# Designing a nanobody against a helical face of 5-methylcytosine-specific restriction enzyme A

Near the start of one helix in this target sits a proline, a stiff, greasy residue with no side-chain charge to offer. The helix continues with a run of nonpolar residues and ends the patch in a lysine, while a second helix adds more positive charge. A binder here has to satisfy both grease and charge.

The target is 5-methylcytosine-specific restriction enzyme A from Bacteroidota, possibly one domain of it. The binder is a nanobody, a single antibody domain that usually grips through its CDR loops. All structures and outcomes below were computed, not measured, so whether any of these designs really binds is unknown.

Target sequence: MPTNEKPKRNPKWNRDEIILALDLYFRIRPGQIHSSNPEVIALSILINKLPSFEDKPDQERYRNANGVSLKLSNFLAIDDSQEQKGMQSFSRLDQEIFNEFKDKKEILRNIVRKIKAALNDPEINLELQH

Starting nanobody: QVQLVESGGGLVQAGGSLRLSCAASERTSSIIAMGWFRQAPGKEREFVAAINWGGGITDYADSVKGRFTISRDNNKNTISLQMNSLKPEDTAVYYCAAFAEQGGGDGFDISVHWGQGTQVTVSS

The predicted pose of the binder on its target:
Amino acid sequence: MPTNEKPKRNPKWNRDEIILALDLYFRIRPGQIHSSNPEVIALSILINKLPSFEDKPDQERYRNANGVSLKLSNFLAIDDSQEQKGMQSFSRLDQEIFNEFKDKKEILRNIVRKIKAALNDPEINLELQH
Amino acid sequence: QVQLVESGGGLVQAGGSLRLSCAASERTSSIIAMGWFRQAPGKEREFVAAINWGGGITDYADSVKGRFTISRDNNKNTISLQMNSLKPEDTAVYYCAAFAEQGGGDGFDISVHWGQGTQVTVSS
Repeated sequence: MPTNEKPKRNPKWNRDEIILALDLYFRIRPGQIHSSNPEVIALSILINKLPSFEDKPDQERYRNANGVSLKLSNFLAIDDSQEQKGMQSFSRLDQEIFNEFKDKKEILRNIVRKIKAALNDPEINLELQH
Repeated sequence: QVQLVESGGGLVQAGGSLRLSCAASERTSSIIAMGWFRQAPGKEREFVAAINWGGGITDYADSVKGRFTISRDNNKNTISLQMNSLKPEDTAVYYCAAFAEQGGGDGFDISVHWGQGTQVTVSS
């Protein structure tokens, strides 16, 4: 049964999700940016543990490995230090966060540790939901 | 720590079927997803299918959608991959993988653990 319904759109990536993806981007080579990379799959699982208050109309594709890989490719497009071609459909927030951390990778890693610590602690995890 | 044992590989003619199984050791804990990867000679290891431990949500590579089905045993320590309509391109070593939560002082993370692999050969 063909339908003329509007495409399902999941919510835009928020800051914590982008930070987690950017940390992975700096730890892998551009050739490792693909949905079959176990690090990409592990990040998909991690991001899906973050609290979310928005509707997920396409749960099948919500931050799956393909979606994570595309976000990493957006960073590749932003990153002037790389010769490989990335996905030009990146957001303003992607650009802002990349610029914030490209020369502050130790600070980035510390923020990632805090996000991960909050997922371990039910009391902190409840605060993240606010 | 997590120990995975694959079984069910073998030789099959194109169009045939095989069923792979992967058993996690009795020492497993914190597994939140399991899945299958494969590696053909001279190629990189690629994702095939995965299943979430809690909700049973599945994910598949586009190349196998509609032909392969991943499932979890109700005993919670075994997954299976039913492979139908096999093609010569499916020839590979199939590896079981487990995605496990790592916690403690360094915060939450996901680790990946691998089985030793089982050969699947699809002859034309």

Numbering runs sequentially along each chain, not by an antibody scheme. The proline is P38 of the target. Its helix also carries E39, I41, A42, I45, L46 and K49; the other helical stretch brings R113, K116, A117, L119 and N120. The starting design had no clearly predicted way of docking. Each round swaps residues in the best design so far, the reference.

## Round 1: G107→V

Putting valine in place of G107, in the binder's CDR3, was predicted to strengthen binding, so V107 joined the reference. The glycine had no dependable contact to compare with. V107 lay against the target's K116 and A117, probably because it offered a nonpolar side chain where glycine has none.

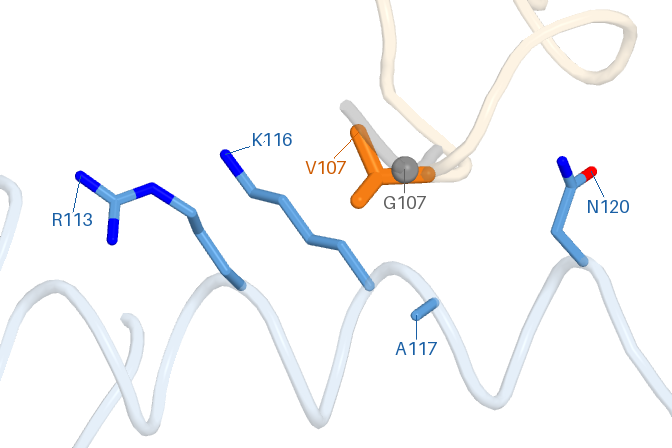
Close-up of G107→V, with the old side chain in gray, the new one in orange and target residues R113, K116, A117 and N120 in blue. Dashes in these pictures mark polar contacts in a single prediction; only those that persist from model to model count as bonds in the text.

## Round 2: G105→Q/I110→T

This pair of CDR3 swaps was predicted to weaken binding, and the reference stayed as it was. There, the backbone of G105 hydrogen-bonded to the target's N120, and I110 nestled against A42, I45 and L46. Neither contact could be relied on in the variant. Threonine is smaller and more polar than isoleucine, which may suit those nonpolar neighbors less, but the two swaps can't be judged separately.

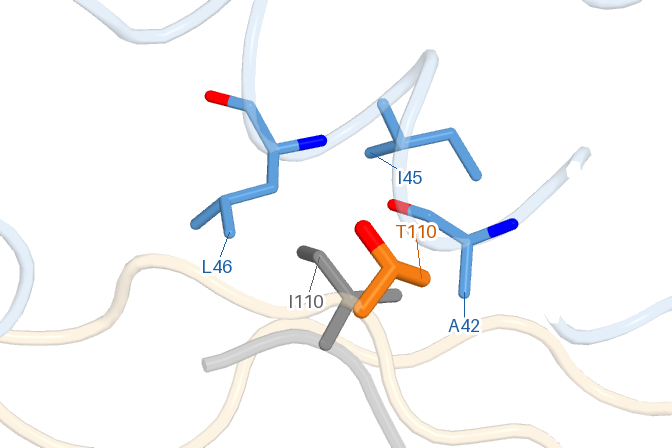
Close-up of I110→T, the variant laid onto the earlier design's pose, with target residues A42, I45 and L46.

## Round 3: I110→Y

Tyrosine at position 110 was predicted to weaken binding greatly, so I110 remained. The isoleucine's contacts with the target's A42, I45 and L46 gave way to no clear docking at all. Tyrosine is bulkier and carries a polar hydroxyl, so a likely reason is that it fits this nonpolar spot poorly.

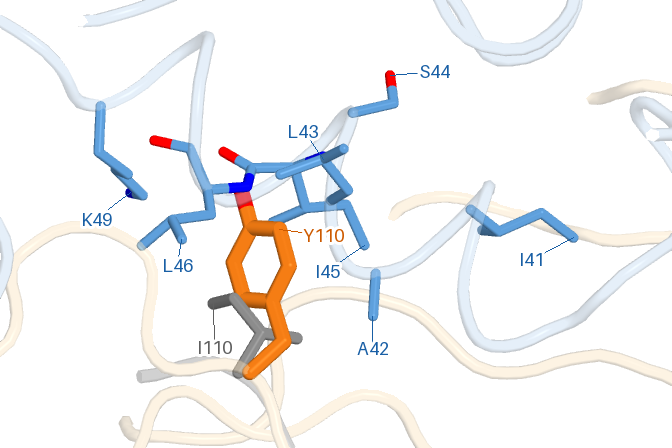
Close-up of I110→Y, the variant laid onto the earlier design's pose, with target residues I41, A42, L43, S44, I45, L46 and K49.

## Round 4: G104→L

Exchanging G104 for leucine, also in CDR3, was predicted to leave binding about the same, and the swap was not kept. Neither the glycine nor the leucine held a steady contact with the target. That probably explains why a much larger, greasier side chain made so little difference.

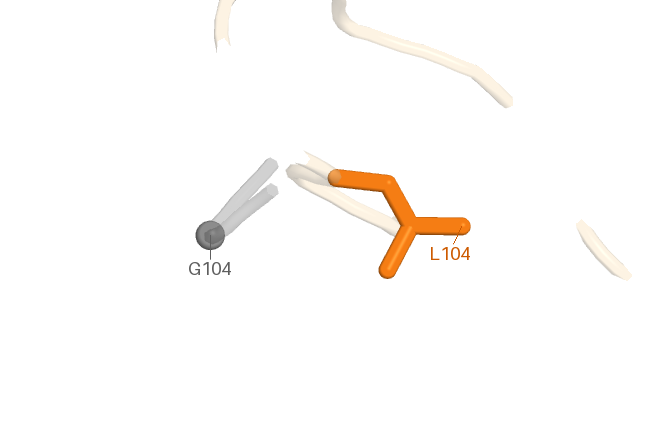
Close-up of G104→L, the old binder laid onto the new pose, with no target residue close enough to be drawn.

## Round 5: D106→G/F108→L

Together, these CDR3 swaps were predicted to strengthen binding, and both entered the reference. Residue 106 made only slight contact with the target before and after. F108 had touched L46, K49, L119 and N120; L108 kept all but L46, along with a backbone-to-backbone hydrogen bond to K116. Elsewhere, the binder's E101 came to rest against K49. Removing the acid or trimming the ring might have helped, but the pair doesn't show which mattered.

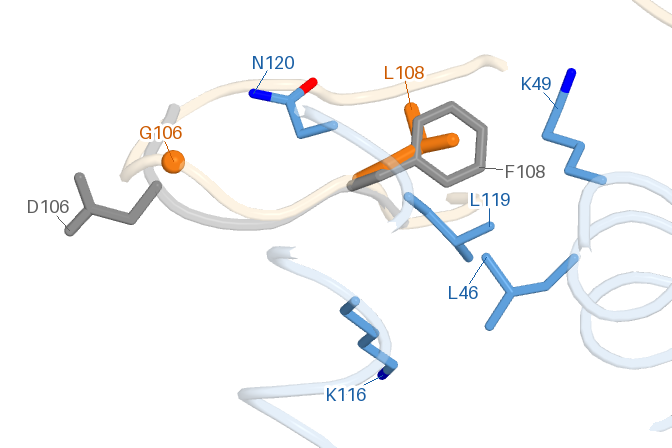
Close-up of F108→L and D106→G, with target residues L46, K49, K116, L119 and N120.

## Round 6: L108→I

Replacing L108 with isoleucine was predicted to weaken binding, so the leucine stayed. The backbone bond to the target's K116 survived, as did contact with L119 and N120, but residue 108 no longer touched K49, and neither did the binder's E101. Both side chains are nonpolar and equal in size, so the difference presumably lies in their shape.

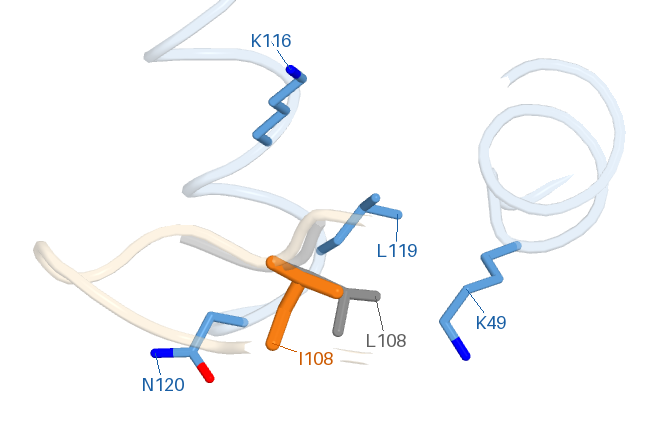
Close-up of L108→I, with target residues K49, K116, L119 and N120.

## Round 7: I110→Y, on the newer reference

The swap from round 3, now made alongside G106 and L108, was again predicted to weaken binding greatly. I110 stayed. As before, its contacts with the target's A42, I45 and L46 were replaced by no clear docking. The changed surroundings did not rescue tyrosine, which fits the earlier inference about its size and polarity.

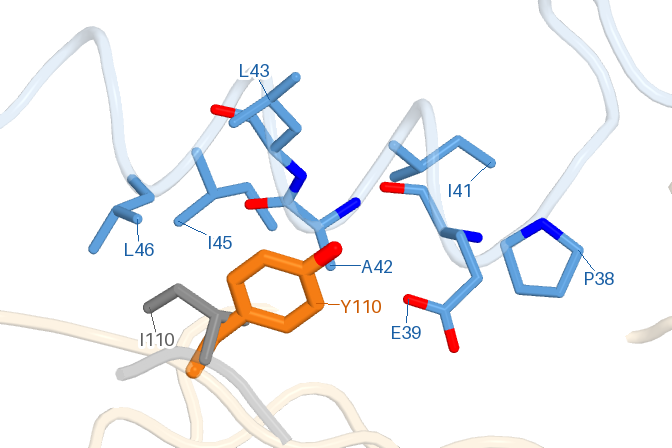
Close-up of I110→Y, the variant laid onto the earlier design's pose, with target residues P38, E39, I41, A42, L43, I45 and L46.

## Round 8: D109→L

Leucine at CDR3 position 109 was predicted to weaken binding, and D109 was retained. The aspartate had paired its negative charge with the target's K116 in a salt bridge. Leucine still touched K116 but could not pair with it, which is the likely cost. A new contact between the binder's F47 and the target's I41 evidently didn't make up for it.

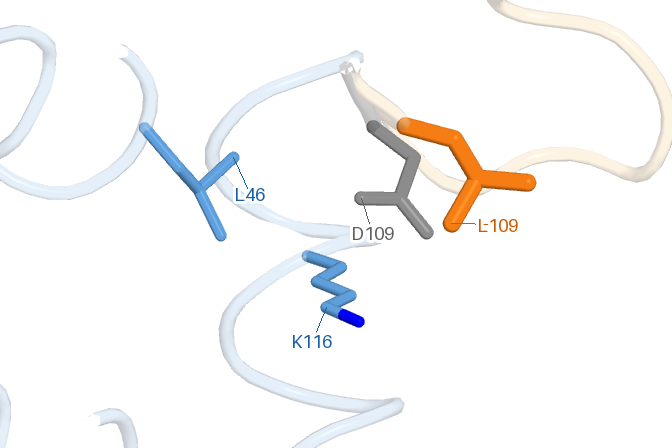
Close-up of D109→L, with target residues L46 and K116.

## Round 9: V112→Y

With tyrosine replacing V112, near the end of CDR3, binding was predicted to strengthen, and Y112 became part of the reference. The valine had touched only the target's P38. Tyrosine kept that contact and added E39, including a hydrogen bond, while the backbone of the binder's F47 gained one to S36. The ring and hydroxyl probably let one residue serve both a greasy neighbor and a charged one.

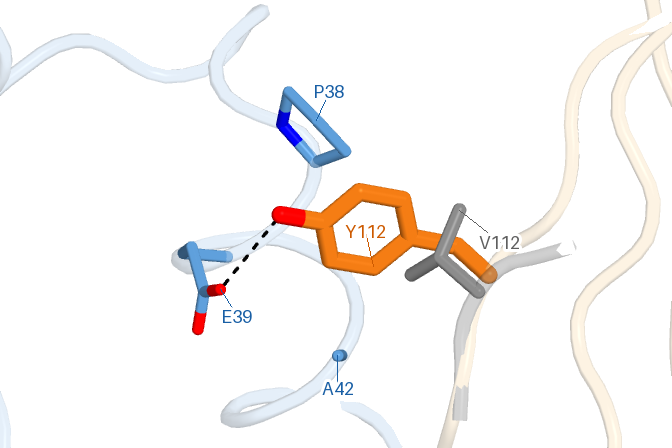
Close-up of V112→Y, with target residues P38, E39 and A42.

## Round 10: F99→W/G106→Q

This CDR3 pair was predicted to weaken binding, so F99 and G106 stayed. W99 kept the phenylalanine's contacts with the target's P38, I41, A42 and I45, and its side chain added a hydrogen bond to the backbone of P38. The backbones of Q106 and G105 each gained one to N120. Yet D109 lost its contact with K116, and Y112 its hydrogen bond to E39. Those losses may outweigh the gains, though neither swap can be singled out.

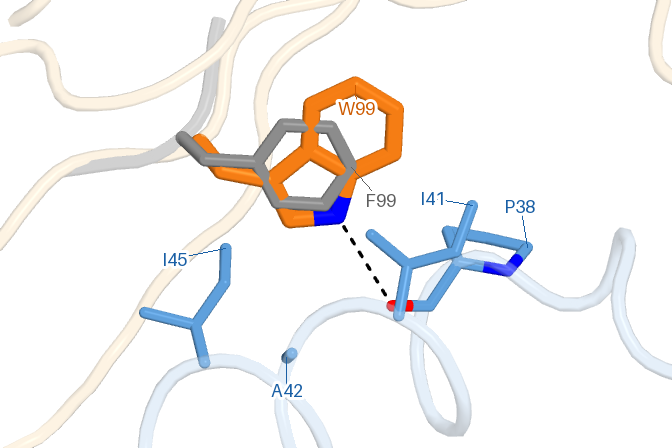
Close-up of F99→W, with target residues P38, I41, A42 and I45.

## Round 11: E101→D

Aspartate for E101, a CDR3 swap that preserves the negative charge, was predicted to weaken binding greatly. The glutamate stayed. It had rested against the target's K49 and formed a salt bridge with it; the variant had no clear docking. Aspartate is one carbon shorter, so it may not reach the lysine as well.

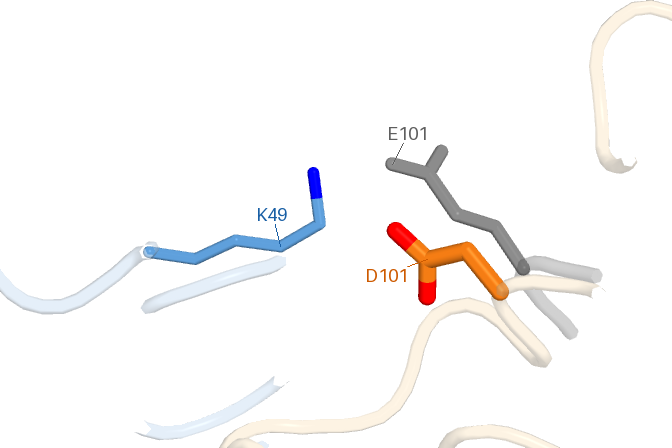
Close-up of E101→D, the variant laid onto the earlier design's pose, with target residue K49.

## Round 12: Y112→N

Asparagine at position 112 was predicted to cause a large loss of binding, and Y112 was kept. The tyrosine's contact and hydrogen bond with the target's E39 vanished, leaving a slight touch on P38. The docking shifted, and the binder's F99 lost contact with A42. Asparagine is polar too, but it is small and has no ring, which may leave too little surface against P38.

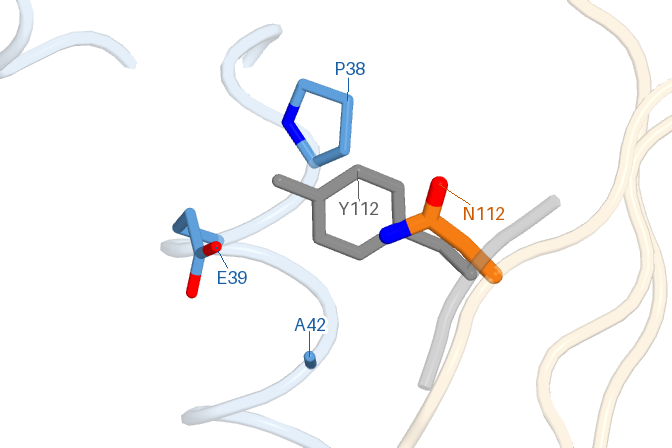
Close-up of Y112→N, with target residues P38, E39 and A42.

## Round 13: E101→G

Glycine in place of E101 was also predicted to weaken binding greatly, so the glutamate remained. Its salt bridge to the target's K49 was gone, and no clear docking replaced it. Glycine has neither charge nor a side chain to reach with, a likely reason for the loss.

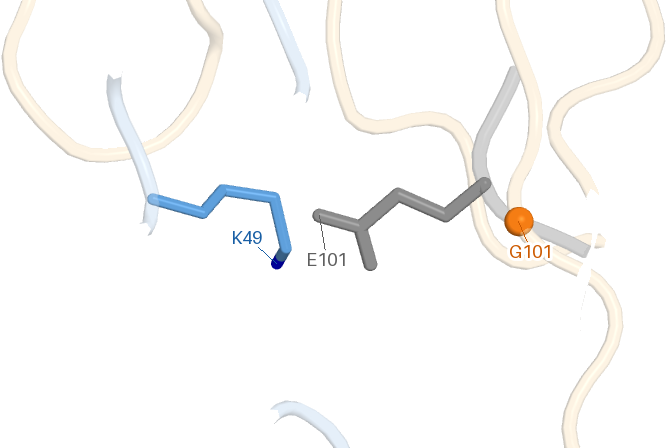
Close-up of E101→G, with target residue K49.

## Round 14: F99→H

Histidine for F99 was another swap predicted to weaken binding greatly, and the phenylalanine stayed. F99 had covered the target's P38, I41, A42 and I45, whereas the variant had no clear docking. Histidine keeps an aromatic ring, but a smaller and more polar one, probably a poor match for these nonpolar residues.

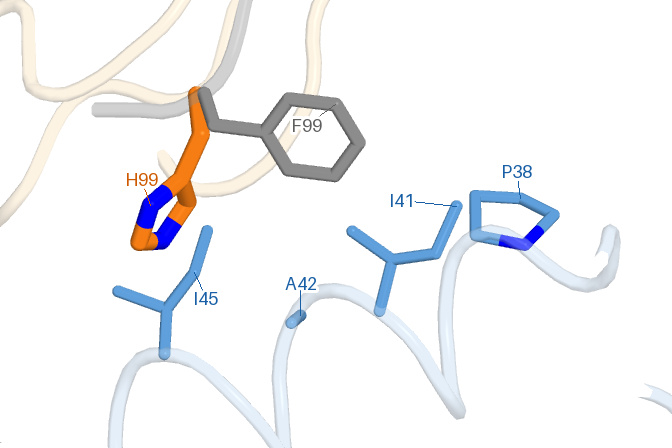
Close-up of F99→H, the variant laid onto the earlier design's pose, with target residues P38, I41, A42 and I45.

## Round 15: I32→E

Glutamate in place of I32, in CDR1, was predicted to strengthen binding, and E32 was carried forward. The isoleucine had touched the target's I45. Glutamate kept that contact and added K49, with a salt bridge, at the cost of a contact between the binder's L108 and L46. The new charge pairing is the likeliest source of the gain.

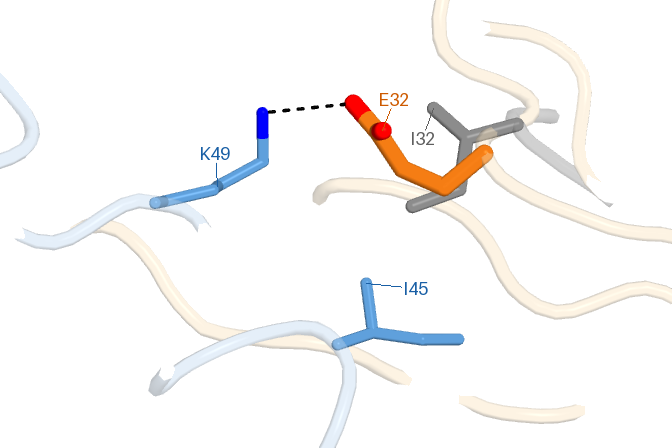
Close-up of I32→E, with target residues I45 and K49.

## The best design

The round 15 design finished as the overall best, carrying I32→E, D106→G, G107→V, F108→L and V112→Y. It was predicted to bind far more strongly than the start, with a clearly defined docking.

Final nanobody: QVQLVESGGGLVQAGGSLRLSCAASERTSSIEAMGWFRQAPGKEREFVAAINWGGGITDYADSVKGRFTISRDNNKNTISLQMNSLKPEDTAVYYCAAFAEQGGGGVLDISYHWGQGTQVTVSS

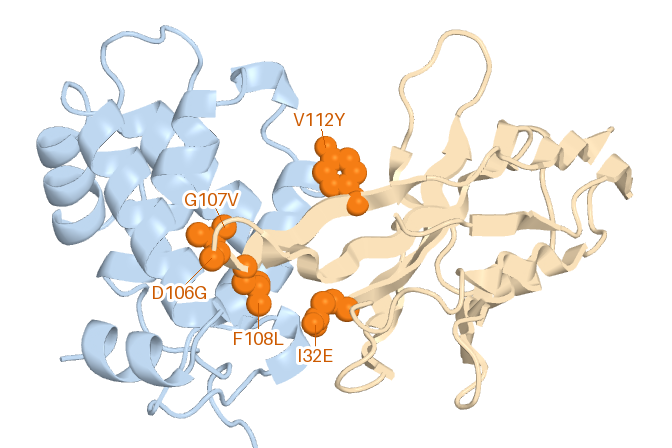
The whole final complex, with the target in pale blue, the binder in pale orange and the side chains that differ from the start as orange spheres.

## What this target wants from a binder

The predictions favor a greasy center framed by well-placed charges. F99 covers P38, I41, A42 and I45, and should stay aromatic and nonpolar: histidine was strongly disfavored, while tryptophan was tested only alongside another swap. I110 needs a nonpolar side chain of moderate size against A42, I45 and L46; tyrosine failed there twice in the predictions.

The lysines call for acids. E101 pairs with K49, and both the shorter aspartate and glycine were predicted to be costly. E32 adds a second partner for K49, and D109 should keep its charge for K116. At position 112, tyrosine suits P38 and E39 together, valine does less, and asparagine looks worst.

Along the second helix, V107 adds useful nonpolar contact with R113, K116 and A117, and L108 is preferred to isoleucine. Whether leucine beats the original phenylalanine is less certain, since that change came with D106→G. Position 104 seems to matter little. Avoid polar or oversized residues in the greasy center, and don't give up an acid that already faces a lysine.